# Side-chain swaps in a minibinder against a Pseudomonas DUF7693 protein

The target was a DUF7693 domain-containing protein from Pseudomonas.

Target sequence: MTNDRFLTAREVYQLLKDIALGVQLLRKAGQRGWSGEGSGAVALDVEGWRLVLYNELGHLDHCSECTSPEGRRGDHERWARFGTDPTQLLSQWERGQLERLLQAL

Starting binder sequence: SLRKMRAQVRVIQRLAREIDEVRSAGDGGSVAARNVVRFLQIRMGRRVDVLAEAGAREHPDAARRVRELREEFERDPGLYRSVAERAEEVVAAA

Predicted structure:
Amino acid sequence: MTNDRFLTAREVYQLLKDIALGVQLLRKAGQRGWSGEGSGAVALDVEGWRLVLYNELGHLDHCSECTSPEGRRGDHERWARFGTDPTQLLSQWERGQLERLLQAL
Amino acid sequence: SLRKMRAQVRVIQRLAREIDEVRSAGDGGSVAARNVVRFLQIRMGRRVDVLAEAGAREHPDAARRVRELREEFERDPGLYRSVAERAEEVVAAA
Repeated sequence: MTNDRFLTAREVYQLLKDIALGVQLLRKAGQRGWSGEGSGAVALDVEGWRLVLYNELGHLDHCSECTSPEGRRGDHERWARFGTDPTQLLSQWERGQLERLLQAL
Repeated sequence: SLRKMRAQVRVIQRLAREIDEVRSAGDGGSVAARNVVRFLQIRMGRRVDVLAEAGAREHPDAARRVRELREEFERDPGLYRSVAERAEEVVAAA
């Protein structure tokens, strides 16, 4: 039952990788942008996915939460308790590319 | 750049306090708590790298000392408290 509704960290990592590779397009969904001088959660849309990434002074700190187009959900607290994190799996290049894309929004 | 370095030190110090809080909680010895601590330590390591980068141009000696702290931390993540204290000291002396 919980597996049907739970979105794993590895599934979110795959989304992040697709964004970094340009396979999926990132759009700002809320008021806050990605600033090198600011900190906070930044809401994003990715072709039906809802994605919230935490900006810490211009750097991708973690993924706060994510909802798939089908309504499956995961969040940082839950992923961390399983010993997982979507952004931990990113290569240095993928992380840098995401930060560049986020800054450009 | 000293302002940016100080901002990173504050993030590093906050992460170290978060580790202390998780470890001191009633379930602080649980597998889940150890996983949370490990992720906080990984995040802290990335922030120490950012601190070194922030100082690299204008404060190269401070950046070098921060990179040495990063290497120590990588070898022993249990040093998170000491690393946070020493990072602050390096930046304060810059």

Nothing here was measured: the structures and the effects on binding were all computed predictions.

1. The starting design served as the first reference, the design to beat. R47M replaced an arginine in the binder's second helix that formed a salt bridge with target D61, lay against target E56 and H59, and hydrogen-bonded to the E56 backbone. In predicted binding, the swap made the binder far superior to the reference. M47 kept only the contact with target E56, while binder R43 settled against target D61 and H62 and hydrogen-bonded to target H76. Binder V36 lost touch with target A80. Removing one of the arginines sharing D61 may have let the other sit better. This variant became the reference.

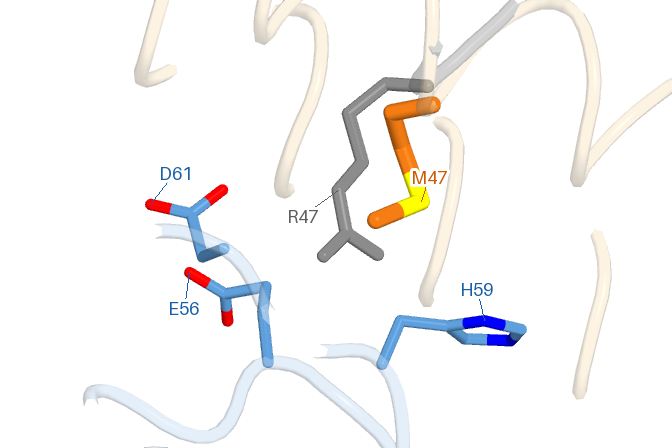
R47M with target E56, H59 and D61; close-ups show the old side chain in gray, the new one in orange and target residues in blue. Only one of the repeated predictions is pictured each time, with dashes for its possible hydrogen bonds; the text follows the consensus of the predictions, so the two can differ.

2. V11Y+N35L+F39M changed the binder's first and second helices. V11 had touched target E56 and L57, N35 had hydrogen-bonded to the backbone of target R81 and touched G83, and F39 had covered target A80, G83, T84, D85 and Q88. Carrying these swaps, the binder was predicted to be much weaker than the reference, and it could not be placed reliably on the target. Leucine cannot make asparagine's side-chain hydrogen bond, and tyrosine may have crowded position 11, but the effects could not be separated.

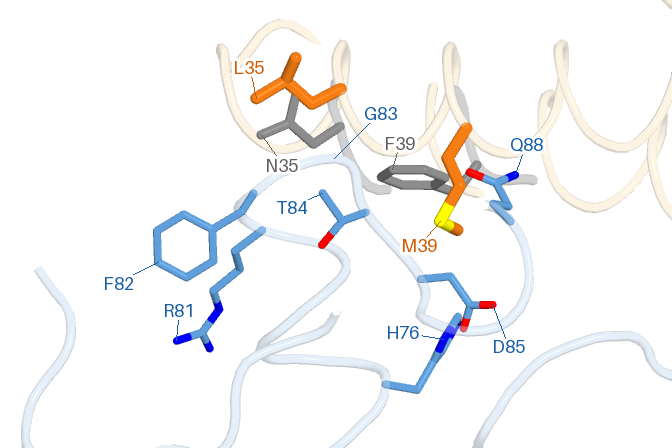
F39M and N35L with target residues including R81, G83, D85 and Q88.

3. V11I added one carbon to the first-helix valine resting against target E56 and L57. The computed effect on binding, judged against the reference, was a large reduction. I11 touched the same residues, but binder M47 left target E56, and binder R43 no longer lay snugly against target D61 and H62. Binder V36, R38 and R46 gained contacts. These mixed changes did not clearly explain so large a loss, though a branched side chain slightly too big for its site may have shifted the helices.

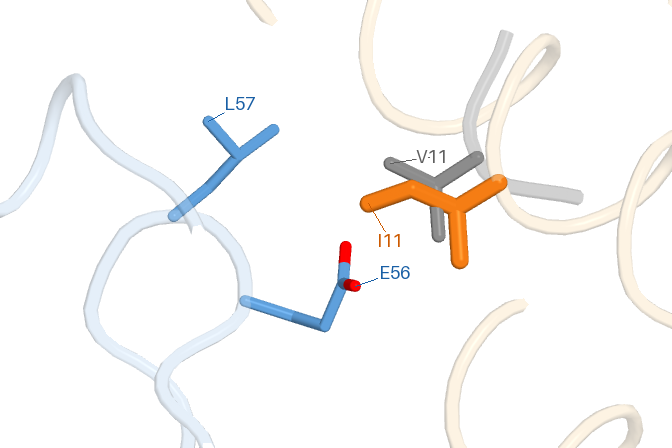
V11I with target E56 and L57.

4. A7Y put an aromatic ring on the binder's first helix, where alanine had only grazed target L57. According to the model, the swap likely diminished binding severely. No dependable bound arrangement emerged. The alanine's faint contact need not have meant spare room, and tyrosine was plausibly too large for the gap.

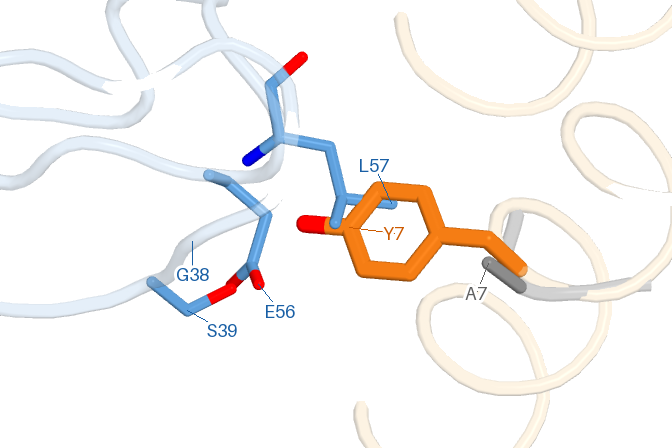
A7Y overlaid on the reference pose, with target G38, S39, E56 and L57.

5. V11L+R43I altered the binder valine beside target E56 and L57, along with the second-helix arginine that paired with target D61, touched H62 and hydrogen-bonded to H76. In modelled binding, the variant was far inferior to the reference, and its position on the target was uncertain. Isoleucine offers neither a charge nor a side-chain hydrogen bond, so losing R43 was a reasonable suspect. Enlarging V11 could also have been enough, as variant 3 suggested.

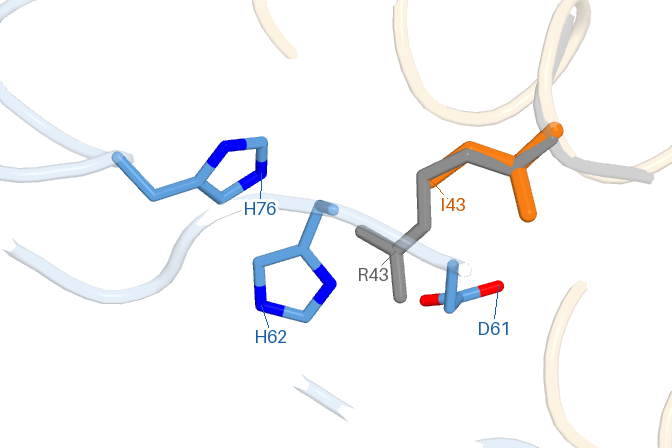
R43I overlaid on the reference pose, with target D61, H62 and H76.

6. R14Q+F39W neutralized a first-helix arginine that formed a salt bridge with target E56, and enlarged the binder ring lying over target A80, G83 to D85 and Q88. With this pair, the binder was expected to be far weaker than the reference. The model found no convincing way to seat it. Tryptophan may have been too bulky so close to the target backbone, although the lost charge could have contributed.

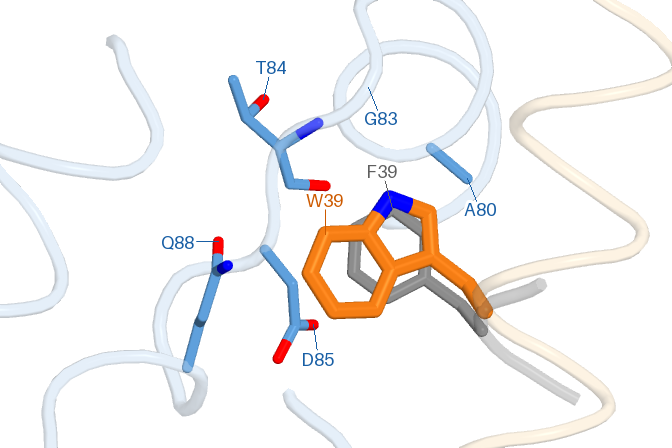
F39W with target A80, G83, T84, D85 and Q88.

7. R14Q+R46W again removed the binder's salt bridge to target E56. It also replaced second-helix R46, which hydrogen-bonded to target Q88 and lay against target R95 despite their like charges. Judged against the reference, the predicted effect was a steep drop in binding, with no trustworthy complex to inspect. Any relief of repulsion was apparently outweighed, perhaps by the bulky ring or the missing polar contacts.

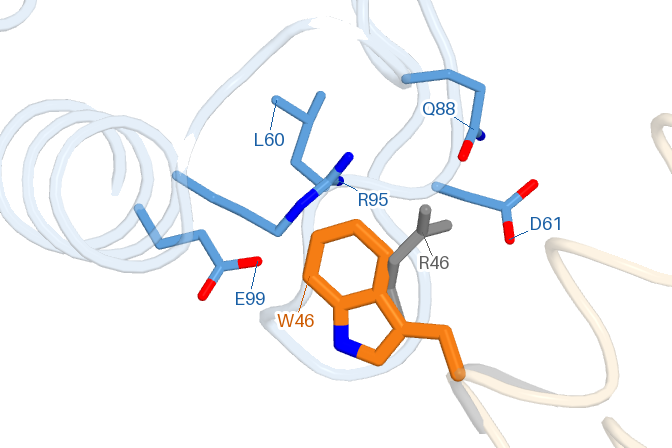
R46W overlaid on the reference pose, with target residues including D61, Q88 and R95.

8. A32T+R43Y changed two second-helix residues: the alanine against target R81 and the arginine engaging target D61, H62 and H76. Going by the model, the pair likely cut binding sharply, and the binding mode was left unresolved. Tyrosine can donate a hydrogen bond but has no positive charge to complement an aspartate. That may explain the loss, though A32T was not tested alone.

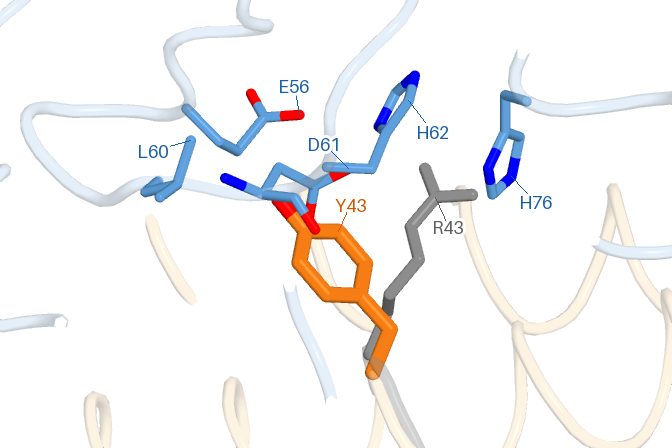
R43Y overlaid on the reference pose, with target residues including D61, H62 and H76.

9. K4Y+Q8V lay near the start of the binder's first helix, where K4 had no lasting target contact and Q8 only brushed target L57. In predicted binding, these swaps made the binder superior to the reference. Y4 lay against target L57 and hydrogen-bonded to its backbone and to target H59. V8 still hardly reached L57, and binder R43 lost contact with target H62. The ring probably extended the interface over the target's leucine, although neither swap was isolated. Both were carried forward with R47M in the new reference.

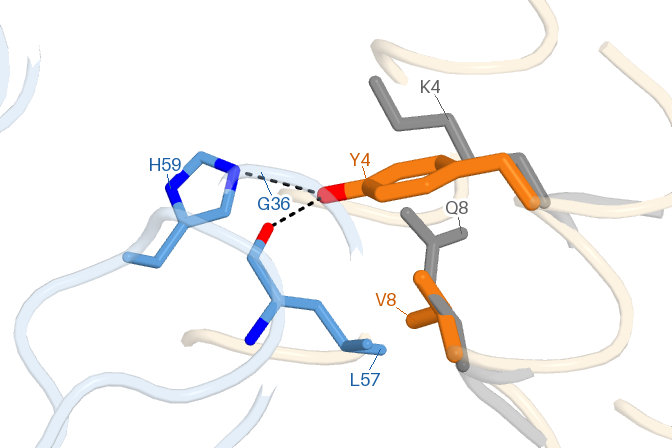
K4Y and Q8V with target G36, L57 and H59.

10. R14K+F39L+V48I changed the binder arginine paired with target E56, the phenylalanine spanning target A80, G83 to D85 and Q88, and a second-helix valine with no persistent target contact. Carrying all three, the binder was predicted to be stronger than the reference. K14 gave up the salt bridge and only skimmed target Y54 and E56, L39 retained target A80, G83 and D85, and I48 stayed out of the interface. Binder V8 now rested on target L57. The contacts did not readily explain the gain, though a smaller residue at 39 may have eased the fit. This variant became the reference.

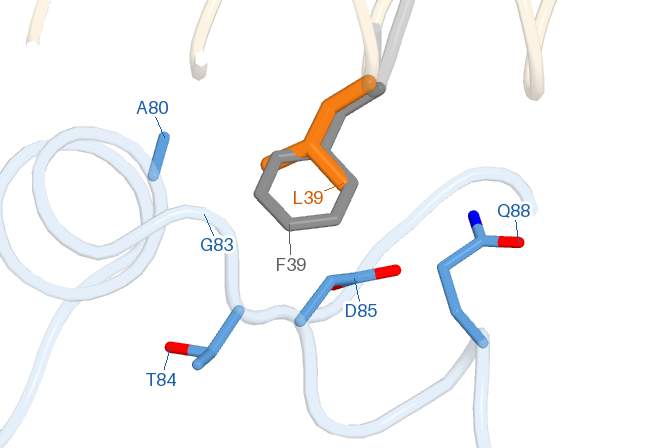
F39L with target A80, G83, T84, D85 and Q88.

11. V36Y+R46D enlarged the second-helix valine touching target A80 and reversed the binder's charge beside target Q88 and R95. Relative to the reference, the computed effect on binding was a reduction. Y36 still touched target A80, but D46 met target H59 and formed no salt bridge with R95. Binder N35, L39 and M47 gained contacts, while binder Y4 lost its hydrogen bond to target H59. Aspartate was perhaps too short to reach the arginine's former partners, however suitable its charge.

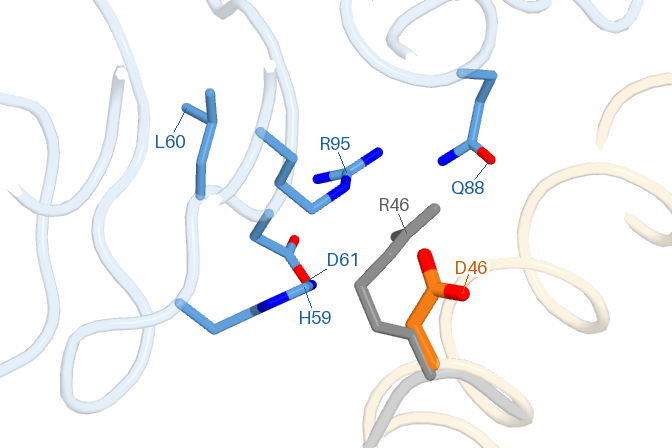
R46D with target H59, L60, D61, Q88 and R95.

12. G26P replaced a glycine in a binder loop that made no regular contact with the target. By the model's account, the swap likely had no effect on binding. Proline did not engage the target either, so the loop seemingly accepted a stiffer residue without disturbing the interface. The swap was not kept.

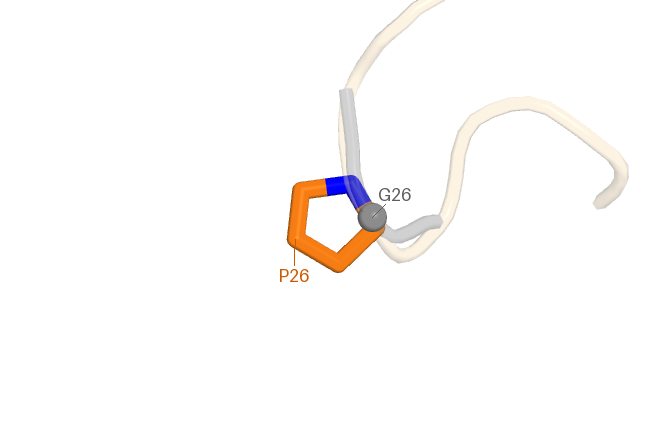
G26P, with no target residue near enough to draw.

13. A32V+R46K enlarged the binder alanine against target R81 and shortened the basic side chain beside target Q88 and R95. In modelled binding, the variant was on par with the reference. V32 still touched target R81, and K46 stayed against target R95 without the hydrogen bond to Q88. Binder L39 traded target D85 for T84. A long, flexible, positive side chain seemed sufficient at position 46, even beside a like charge. The reference was unchanged.

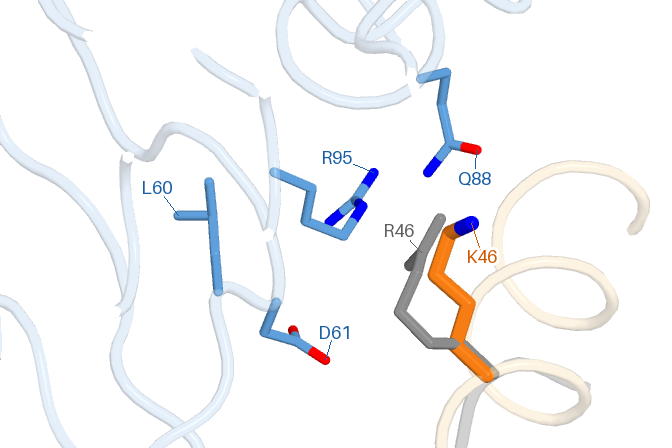
R46K with target L60, D61, Q88 and R95.

14. L39F+R46D restored phenylalanine where the binder's leucine touched target A80, G83 and D85, and replaced the arginine next to target Q88 and R95. With these swaps, the binder was expected to be much weaker than the reference. F39 regained target T84 and Q88, D46 made only glancing contact with Q88, and binder Y4 lost its hydrogen bond to target H59. The drop exceeded that of variant 11, which shared R46D. This hinted that leucine suited position 39 better, although the two variants also differed at 36.

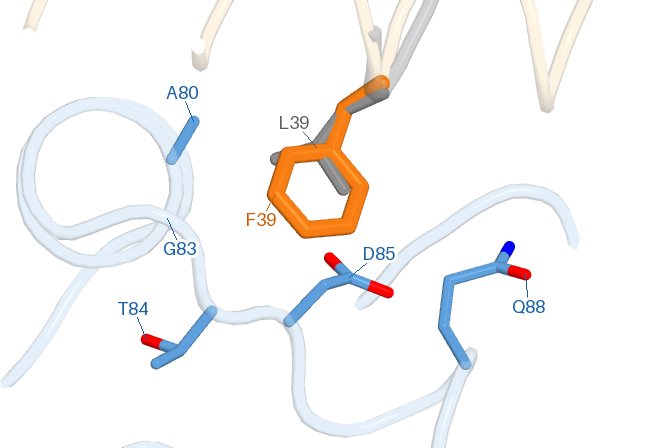
L39F with target A80, G83, T84, D85 and Q88.

15. Y4F+V36R+R43L changed the binder tyrosine bonded to target L57 and H59, the valine against target A80, and the arginine paired with target D61. Set against the reference, the predicted effect was a large loss of binding, and the model could not settle on a placement. Leucine could not preserve the salt bridge, and an arginine two helical turns away apparently did not make up for it.

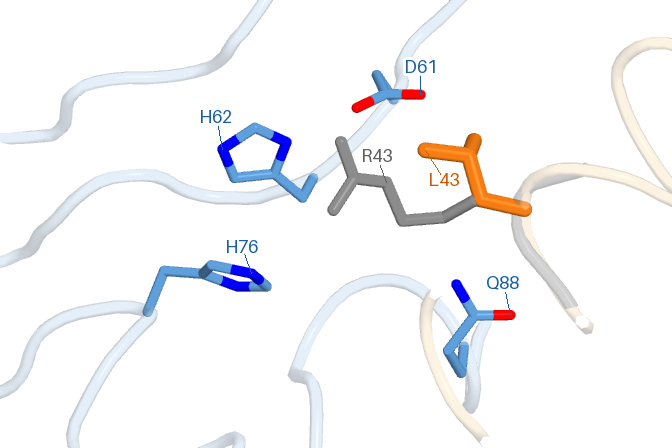
R43L overlaid on the reference pose, with target D61, H62, H76 and Q88.

16. Y4F alone removed the hydroxyl from the binder tyrosine that lay on target L57 and hydrogen-bonded to its backbone and to target H59. The model indicated that this likely left binding unchanged. F4 lost the hydrogen bonds but stayed against L57, suggesting that the ring mattered more than the hydroxyl. It also pointed to V36R, R43L or both as the trouble in variant 15. The reference kept Y4.

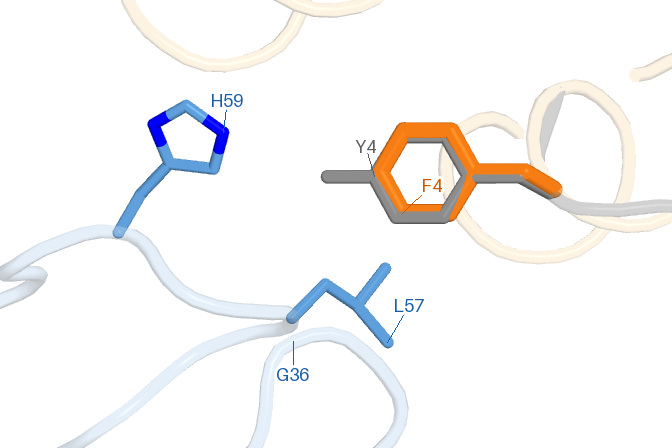
Y4F with target G36, L57 and H59.

17. V11L+L39V+R46E changed the binder valine on target E56, the leucine over target A80, G83 and D85, and the arginine beside target Q88 and R95. In predicted binding, the variant was far inferior to the reference, and no well-defined complex was obtained. Extra bulk at 11 and an acid at 46 had both accompanied earlier losses, and valine may have been too short at 39, so any of the three could have contributed.

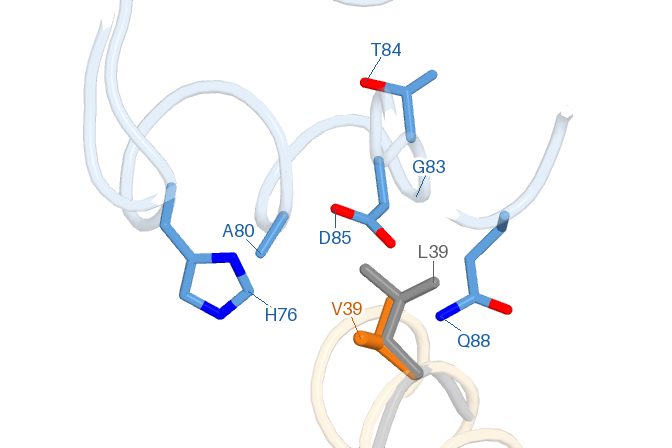
L39V overlaid on the reference pose, with target residues including A80, G83 and D85.

18. Y4F+L39T+R43L altered the binder tyrosine at target L57 and H59, the leucine at target A80, G83 and D85, and the arginine at target D61. Carrying these swaps, the binder was computed to be far weaker than the reference, and where it sat remained unclear. Since Y4F alone was neutral, the likelier causes were the short, polar threonine and the missing salt bridge.

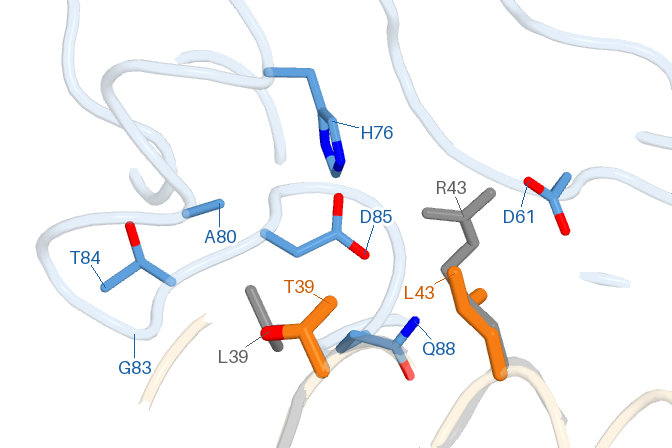
L39T and R43L overlaid on the reference pose, with target residues including D61, A80, G83 and D85.

The best design overall was variant 10, which carried K4Y+Q8V+R14K+F39L+R47M+V48I. It was predicted to bind far better than the starting design, and its interface was modelled with confidence.

Final binder sequence: SLRYMRAVVRVIQKLAREIDEVRSAGDGGSVAARNVVRLLQIRMGRMIDVLAEAGAREHPDAARRVRELREEFERDPGLYRSVAERAEEVVAAA

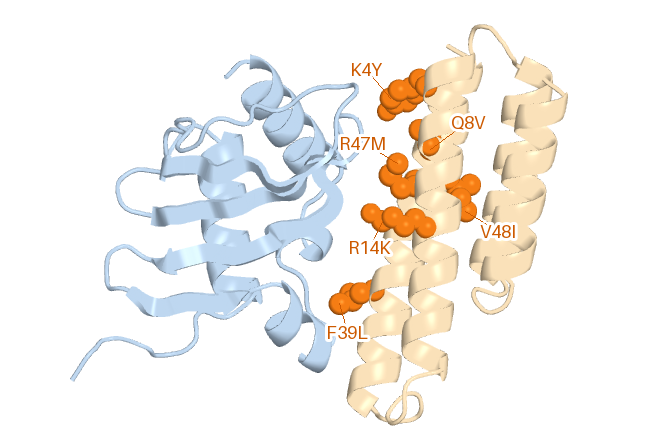
The whole final complex, with the target in pale blue, the binder in pale orange and the side chains that differ from the start as orange spheres.

On the binder's first helix, the predictions favored a nonpolar group around target L57: an aromatic ring at 4, with its hydroxyl optional, a small alanine at 7 and valine at 8. They also favored valine at 11, against target E56. Added bulk at 7 or 11 was the clearest thing to avoid, since a single swap at either caused a large predicted loss. The salt bridge from binder position 14 appeared dispensable, at least with lysine there.

On the second helix, the predictions favored methionine over arginine at 47, against target E56, the only gain traced to a single swap. They also favored arginine at 43 to pair with target D61, leucine at 39 over target A80, G83 and D85, and arginine or lysine at 46 alongside target R95. Binder A32, N35 and V36 completed the contact with target A80 to G83, with N35 supplying a hydrogen bond to the target backbone, and binder V50 rested on target H59. Uncharged residues at 43, acids or tryptophan at 46, and methionine, tryptophan, valine or threonine at 39 appeared only in variants predicted to be weaker, though always alongside other swaps.